Researcher: The target is UPF0237 protein MROS_0416: MKITEDIIRKITLETIEELGLGATKDEIKNAVRSKIETMNVDNIDLKNKSLDSGRVILTSFGLNKPGIVAAVTKALAENGCDILDLSQKIMGDFFTMIMIIDITASPKDLSEVQSEMQKVAEDLKIKIYLQHEDVFRFMHRI

The starting antibody Fv, with heavy (HC) and light (LC) chains each numbered sequentially, is: VH: EVQLQESGPGLVKPGGSLSLSCAASGFSISEYDMSWVRQTPERGLEWVAYISSNGGRTYAPSTVKGRFTVSRDNAKNTLYLQMNSLTSEDTAVYYCAADLLPYMHYLDYWGQGTLVTVSS VL: DIQMTQSPASLSASVGDRVTITCRASENVNDDLAWYQQKPGKSPKLLVYNAGTLKEGVPSRFSGSGSGTDFSLTISSLQPEDFATYYCQHNYGNSWTFGSGTKLEIK

Backbone model:
Amino acid sequence: MKITEDIIRKITLETIEELGLGATKDEIKNAVRSKIETMNVDNIDLKNKSLDSGRVILTSFGLNKPGIVAAVTKALAENGCDILDLSQKIMGDFFTMIMIIDITASPKDLSEVQSEMQKVAEDLKIKIYLQHEDVFRFMHRI
Amino acid sequence: EVQLQESGPGLVKPGGSLSLSCAASGFSISEYDMSWVRQTPERGLEWVAYISSNGGRTYAPSTVKGRFTVSRDNAKNTLYLQMNSLTSEDTAVYYCAADLLPYMHYLDYWGQGTLVTVSS
Amino acid sequence: DIQMTQSPASLSASVGDRVTITCRASENVNDDLAWYQQKPGKSPKLLVYNAGTLKEGVPSRFSGSGSGTDFSLTISSLQPEDFATYYCQHNYGNSWTFGSGTKLEIK
């Protein structure tokens, strides 16, 4: 989930009201920053409530060989997942890959898709990780 | 959709007075701190008035203090600037603007500007 | 009042160039600094606030840096639409001052 400028505005208004007319800009800025950090933690719980979007981030890496992308994308299609974006980089003998996929039309939930993709990862001897887009953004914004 | 529109241009003689208005549409100014900023080629941008969202805090720099009074009517979604005792130094384009973040004085929304000319 | 000194006053550059504009405050202003872009005949547009935070919708080729007294705005790969005058502005304390501007001209 993105912390938008509108959300930051609302938090700033609340903070000014709490600290009162005597607060300095630095005190307000620091309190807002602290609230945003706390809200990001709490927003994982709120984002889980709004995770009805079917967007999932797939990350994968391992030894590069022909047919990896084809095998992974085939498995995603067989599990009802649509591929929205794909980025792959090959570095010597290794590959890294990031996909944005949509599981909205899948008859399977994220946990079930993860299980199927783990089987594919074992067969191909690669690593595959799936995270909901909002959780991924929160965990990796640092 | 978000717009700020200042009143039309004004011509006034030295020593005179002029009142500017700024009508907002597409958002409610009741949630925003508002400001007036003026601009000339010679002096650049200069902050001339600030008023908090509820009207409880105002500010004006020494160059206009006592002569300029900012006010707002949140029900009409309109910001005002009363300018008195004008001199040729007050000739400028005047912008109204809304703060990005309350109290932080970063100006996110700007009007198109209105020319105020003070000359005899 | 805290004075803001911008340099250079004007700058010519080519599309694709990396451009850096600087702003110096006469006293410490923490990170209470913004950058604005103004095109001829238009009002200013906020680009960066809190010294380094990019405004929503501003292209990522823009970046701000610095704290205290020395600040910069960098355009990593200049585009034709970046021809404009750029202003810094501090909002430290109860005095809020704009810099004199840097006019960026496409060569």
């Amino acid at each position: 989930m993105k912390i938008t400028e509108d959300i930051i505005r609302k938090i700033t208004l609340e903070t000014i009201e709490e600290l009162g007319l005597g607060a300095t800009k630095d005190e307000i800025k620091n309190a807002v920053r602290s609230k945003i950090e706390t809200m990001n933690v709490d927003n994982i719980d709120l984002k889980n409530k709004s995770l009805d979007s079917g967007r999932v981030i797939l990350t994968s890496f391992g030894l590069n060989k022909p047919g990896i992308v084809a095998a992974v994308t085939k498995a995603l299609a067989e599990n009802g997942c649509d591929i929205l974006d794909l980025s792959q980089k090959i570095m010597g003998d290794f590959f890294t890959m990031i996909m944005i996929i949509d599981i909205t039309a899948s008859p399977k939930d994220l946990s079930e898709v993860q299980s199927e993709m783990q089987k594919v990862a074992e067969d191909l001897k690669i690593k595959i990780y799936l995270q909901h887009e909002d959780v991924f953004r929160f965990m990796h914004r640092i | 959709e978000v717009q700020l529109q200042e009143s039309g241009p004004g011509l006034v003689k030295p020593g005179g007075s002029l009142s500017l208005s700024c009508a907002a549409s597409g958002f409610s100014i009741s949630e925003y701190d508002m400001s007036w900023v003026r601009q000339t080629p010679e002096r650049g941008l200069e902050w001339v008035a600030y008023i908090s969202s509820n009207g409880g805090r105002t500010y004006a720099p020494s160059t206009v203090k006592g002569r300029f009074t900012v006010s707002r009517d949140n029900a009409k979604n309109t910001l005002y600037l009363q300018m008195n005792s004008l001199t040729s130094e007050d000739t400028a384009v005047y912008y109204c603007a809304a703060d990005l973040l309350p109290y932080m004085h970063y100006l996110d929304y700007w009007g198109q500007g209105t020319l105020v000319t003070v000359s005899s | 009042d805290i004075q803001m000194t911008q340099s250079p006053a004007s700058l010519s550059a080519s599309v694709g160039d990396r451009v850096t504009i600087t702003c110096r405050a006469s006293e410490n202003v923490n990170d209470d600094l913004a950058w604005y872009q103004q095109k001829p005949g238009k009002s200013p547009k906020l680009l960066v606030y809190n010294a380094g935070t990019l405004k929503e919708g501003v292209p990522s080729r823009f970046s701000g840096s610095g704290s205290g007294t020395d600040f910069s705005l960098t355009i990593s790969s200049l585009q034709p639409e970046d021809f404009a005058t750029y202003y810094c502005q501090h909002n430290y304390g109860n005095s809020w001052t704009f810099g004199s501007g840097t006019k960026l001209e496409i060569k």

Modeller: All structures and binding effects here are computed predictions, not measurements.

Researcher: The first round is HC E31→D + LC Y49→L. What happens?

Modeller: Predicted binding is reduced. HC E31 in CDR-H1 makes a backbone hydrogen bond to target R9, while framework residue LC Y49 grazes target E5. The variant cannot be placed reliably, so its contacts offer no explanation.

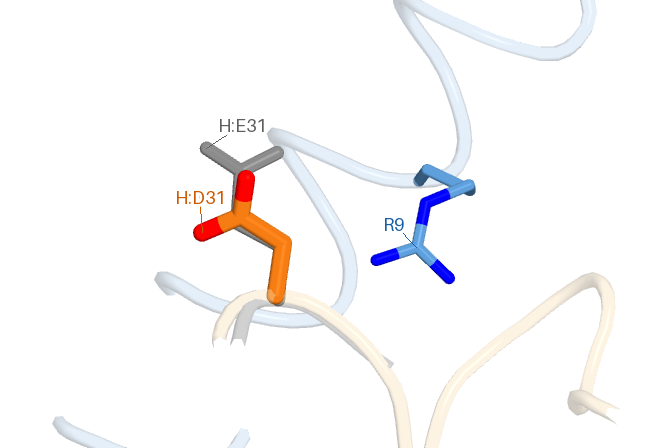
HC E31→D is overlaid on the earlier pose beside target R9, with the old side chain gray, the new one orange and the target blue. Each close-up shows one of several predicted models, with close polar atoms joined by dashes; the text follows the consensus of the predictions, so the two can differ.

Researcher: What about HC E31→D + L101→R + P102→Y?

Modeller: Computed binding goes down. In CDR-H3, HC L101 rests against target I8 and R9, and HC P102 against target T12 and L13. The new pose is uncertain, but added charge and bulk may suit this largely nonpolar patch poorly.

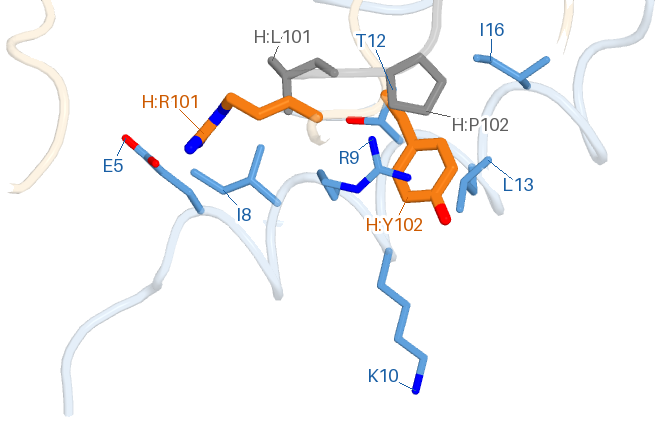
HC L101→R + P102→Y are overlaid on the earlier pose near target I8, R9, T12 and L13.

Researcher: And HC L100→F + L101→I + H105→G, all in CDR-H3?

Modeller: Predicted binding is essentially unchanged, so the starting design stays. HC F100 lies against target E5, whereas the leucine made a backbone hydrogen bond to target R9. HC I101 meets target T12 instead of I8 and R9, and HC G105 loses the histidine's hydrogen bond to target K25. These changes may offset one another.

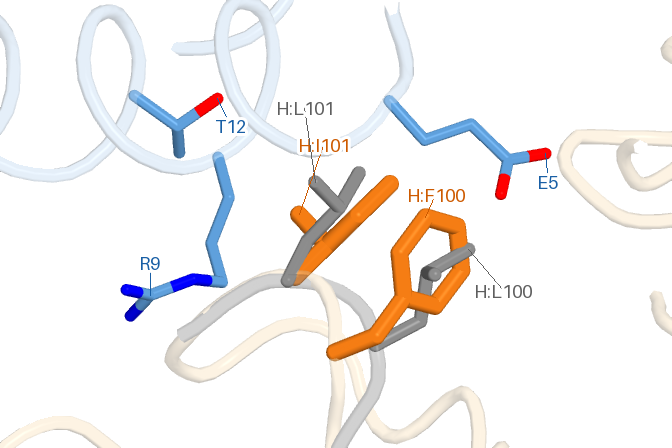
HC L100→F + L101→I appear with target E5, R9 and T12, the old binder overlaid on the new pose.

Researcher: How does HC Y103→R + LC N50→Y fare?

Modeller: It gives a predicted gain, and both swaps carry forward. HC Y103 lay against target K25 and I28. The arginine meets target I16 and I28 and hydrogen-bonds to the backbone of target A23, plausibly because it combines a nonpolar stem with a hydrogen-donating tip. In CDR-L2, LC Y50 replaces a hydrogen bond to target K29 with packing.

Elsewhere, LC N91 gains a hydrogen bond to target K25 as HC H105 loses one. HC M104 loses its packing against target K29, and LC N30 its bond to target D26. Neither swap can be credited alone.

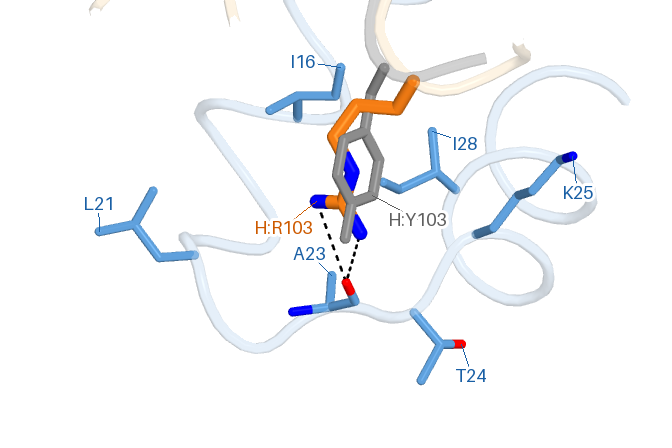
HC Y103→R is shown with target I16, A23, K25 and I28.

Researcher: What does HC S53→L do on that background?

Modeller: Computed binding goes up, making this the best design so far. The CDR-H2 serine had no stable target contact, while leucine just reaches target L13. A little extra hydrophobic contact may help, though so light a touch is an incomplete explanation.

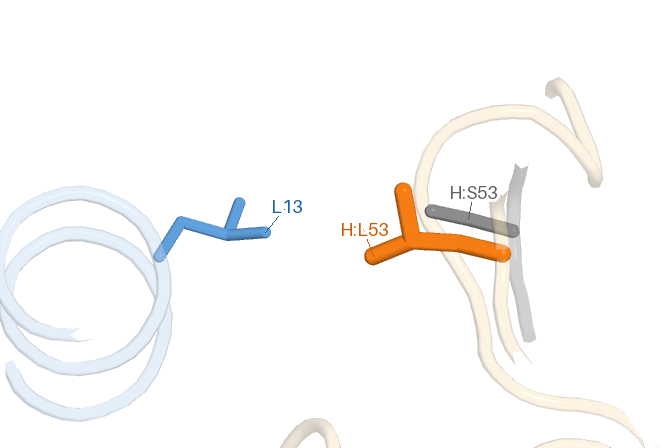
HC S53→L is shown beside target L13.

Researcher: What comes of HC L101→F + LC N94→D?

Modeller: Predicted binding is improved, and both are kept. HC F101 retains the leucine's contacts with target I8 and R9 and extends to E5, while LC Y49 gains a hydrogen bond to that same glutamate. LC position 94, in CDR-L3, has no persistent contact before or after. The broader ring may cover the helix better, but this round does not isolate it.

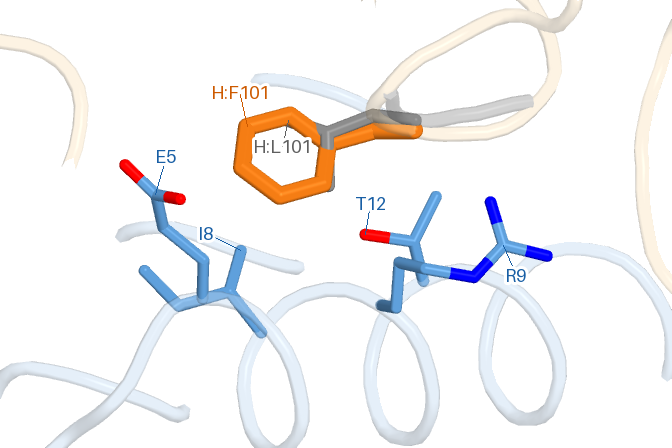
HC L101→F is shown with target E5, I8, R9 and T12.

Researcher: And HC E31→M + HC D108→E + LC Y92→K?

Modeller: The predicted effect is positive, and all three join the best design so far. HC M31 keeps the backbone hydrogen bond to target R9, and LC K92 in CDR-L3 only brushes target K25, as the tyrosine did. HC E108 brings a negative charge near target E5, where the aspartate had no steady contact. These contacts do not explain the gain.

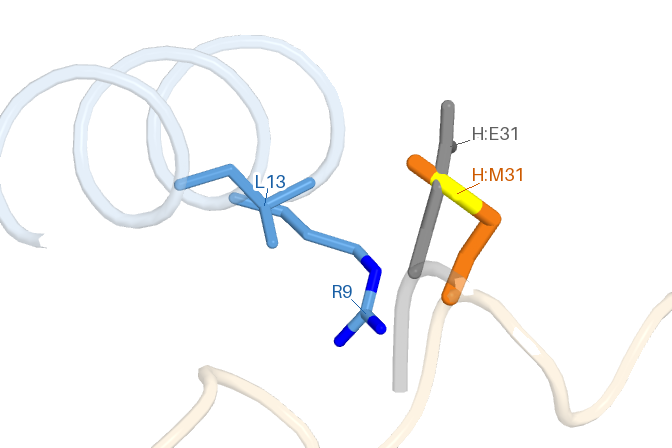
HC E31→M is shown with target R9 and L13.

Researcher: What follows from HC D99→T + LC Y49→R + LC G93→R?

Modeller: A large predicted loss, so none is kept. HC D99 makes a backbone hydrogen bond to target R9, LC Y49 packs and hydrogen-bonds with target E5, and LC G93 skims target K25. No dependable pose emerges. Losing the tyrosine ring could hurt, as could putting arginine near a target lysine.

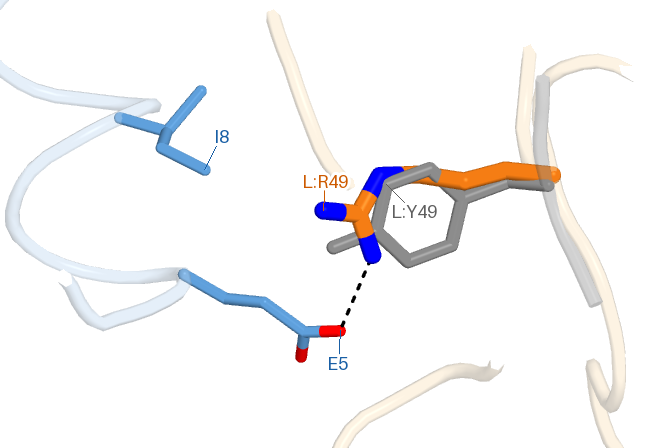
LC Y49→R is shown with target E5 and I8.

Researcher: How about HC F101→Y + HC P102→Q + LC K55→R?

Modeller: Computed binding goes down sharply, and the swaps are dropped. HC F101 and P102 together cover target E5, I8, R9, T12, L13 and I16, while LC K55 forms a salt bridge with target E5. The variant's placement is unreliable, but burying new polar groups against that helix may be costly.

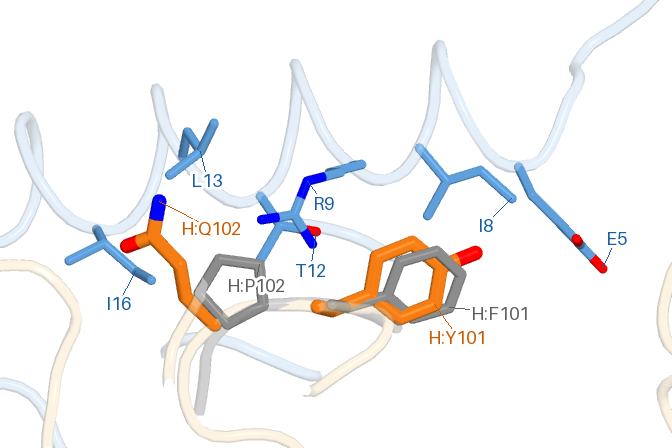
HC F101→Y + P102→Q are overlaid on the earlier pose near target E5, I8, R9, T12, L13 and I16.

Researcher: What is the effect of HC R103→H + LC E56→D?

Modeller: The pair is predicted to impair binding and is set aside. HC H103 still meets target I16 and I28 but loses the bond to the target A23 backbone, which HC R57 picks up. LC D56 preserves the glutamate's contacts with target E5. Histidine's shorter reach is a plausible cause, though not an isolated one.

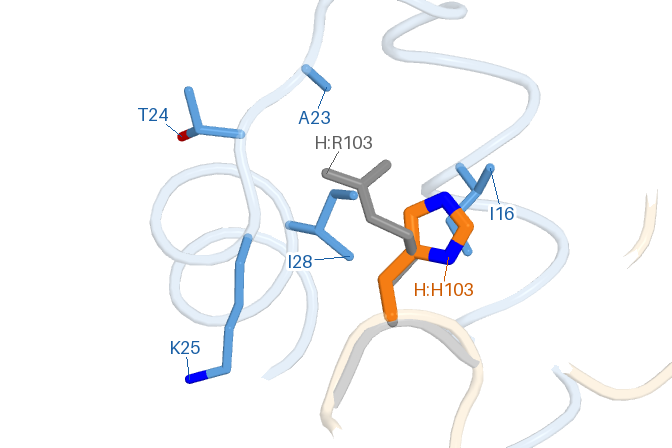
HC R103→H is shown with target I16, A23 and I28.

Researcher: And HC P102→W + LC D32→W?

Modeller: Predicted binding is greatly reduced, so neither stays. HC P102 nestles against target R9, T12, L13 and I16. LC D32, in CDR-L1, forms a salt bridge with target K29 despite lying near target D26. The new arrangement is uncertain, but tryptophan may crowd the first site and cannot supply the charge at the second.

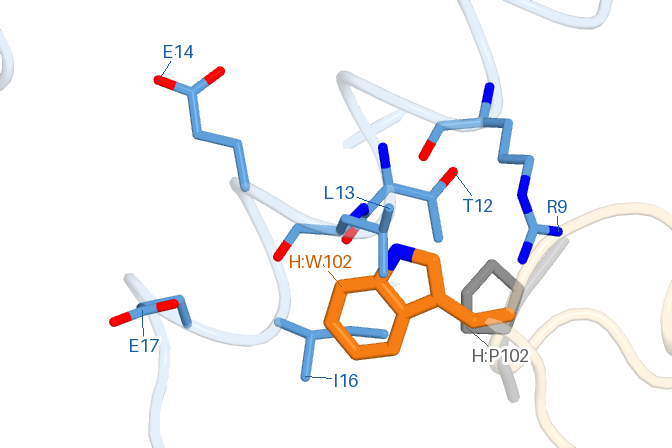
HC P102→W is overlaid on the earlier pose near target R9, T12, L13 and I16.

Researcher: What does HC F101→V do by itself?

Modeller: The predicted effect is strongly negative, and phenylalanine stays. Valine contacts target T12 in place of E5, I8 and R9. This single swap shows that the position matters in the model, probably because a short, branched side chain cannot span the surface the ring covers.

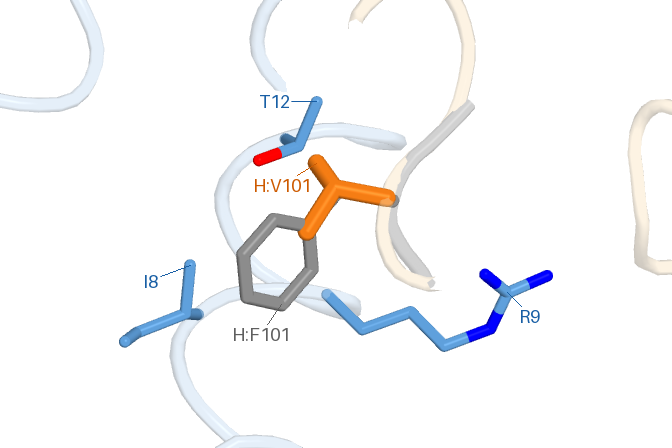
HC F101→V appears with target I8, R9 and T12, the old binder overlaid on the new pose.

Researcher: And LC E56→Y alone?

Modeller: It brings a predicted loss, so glutamate is retained. The tyrosine lies against target M1 and K2 and keeps its own backbone's bond to target E5. However, the packing against E5 and the bond to that residue's backbone disappear, and LC Y50 loses contact with target R33. These losses seem to outweigh any relief from separating two negative charges.

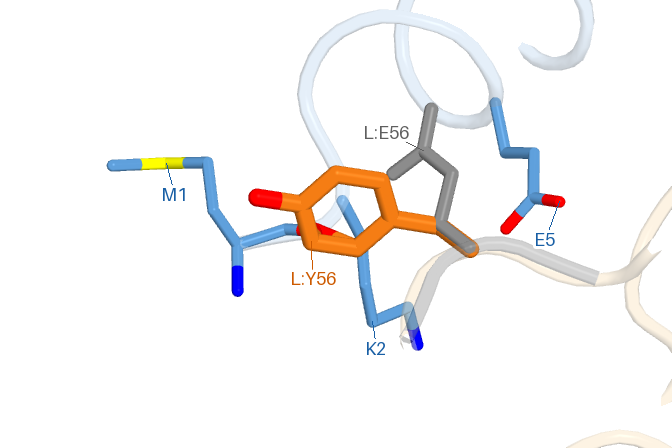
LC E56→Y appears with target M1, K2 and E5, the old binder overlaid on the new pose.

Researcher: What happens with HC D99→S + LC D32→R + LC Y50→P?

Modeller: Computed binding goes down steeply, and nothing carries forward. HC D99 bonds through its backbone to target R9, LC D32 pairs with target K29, and LC Y50 rests on target K29 and R33. Without a trustworthy new pose, charge reversal and loss of the ring beside those basic residues are only possible causes.

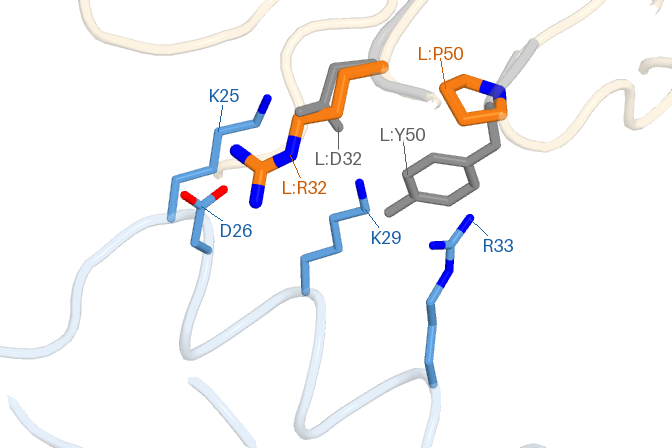
LC D32→R + Y50→P are overlaid on the earlier pose near target K25, D26, K29 and R33.

Researcher: How does HC R57→Y + HC M104→L + LC Y50→N compare with the best design so far?

Modeller: Predicted binding is reduced. HC Y57, in CDR-H2, loses the arginine's hydrogen bond to the target L21 backbone. HC L104 keeps target K29 but gives up K25 and I28. LC N50 hydrogen-bonds to target K29 instead of packing against K29 and R33. Any of these could contribute.

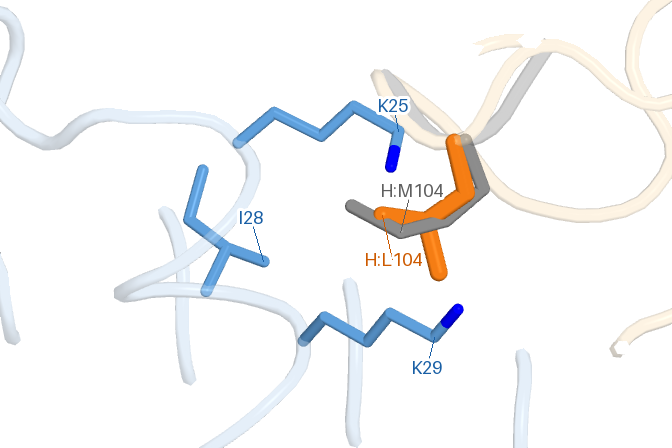
HC M104→L appears with target K25, I28 and K29, the old binder overlaid on the new pose.

Researcher: Which design is best overall?

Modeller: The one from round seven, with a confidently modelled interface and a large predicted gain over the start. It carries HC E31→M + S53→L + L101→F + Y103→R + D108→E and LC N50→Y + Y92→K + N94→D: VH: EVQLQESGPGLVKPGGSLSLSCAASGFSISMYDMSWVRQTPERGLEWVAYISLNGGRTYAPSTVKGRFTVSRDNAKNTLYLQMNSLTSEDTAVYYCAADLFPRMHYLEYWGQGTLVTVSS VL: DIQMTQSPASLSASVGDRVTITCRASENVNDDLAWYQQKPGKSPKLLVYYAGTLKEGVPSRFSGSGSGTDFSLTISSLQPEDFATYYCQHNKGDSWTFGSGTKLEIK

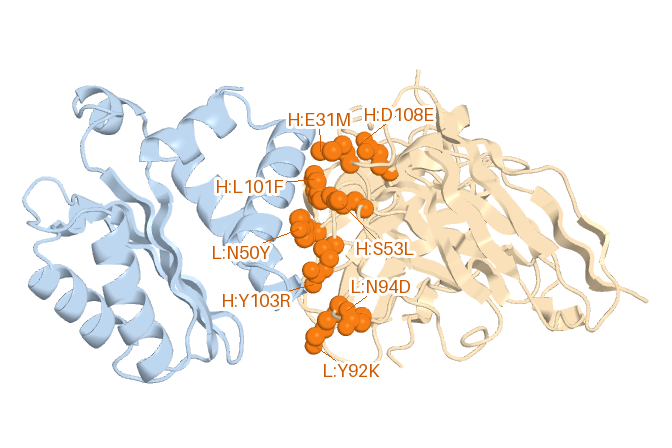
The final complex shows the target in pale blue and the binder in pale orange, with side chains that differ from the start as orange spheres.

Researcher: So what does this target want from a binder?

Modeller: The predictions favor a largely nonpolar CDR-H3 core, with phenylalanine at HC 101 and compact proline at HC 102 along the target helix from E5 to I16. Beside them, they favor long side chains: HC R103 reaching the target A23 backbone and HC M104 spanning target K25, I28 and K29. Leucine at HC 53 helps at the edge.

On the light chain, the favored design meets target K29 and R33 with acidic LC D31 and D32 and aromatic LC Y50, and surrounds target E5 with LC Y49, K55 and E56.

The clearest things to avoid are valine at HC 101 and tyrosine at LC 56. Polar or bulky replacements at HC 101 and 102, and removal of the LC D32 charge or LC Y49 ring, also look unfavorable, though that evidence comes only from combined swaps.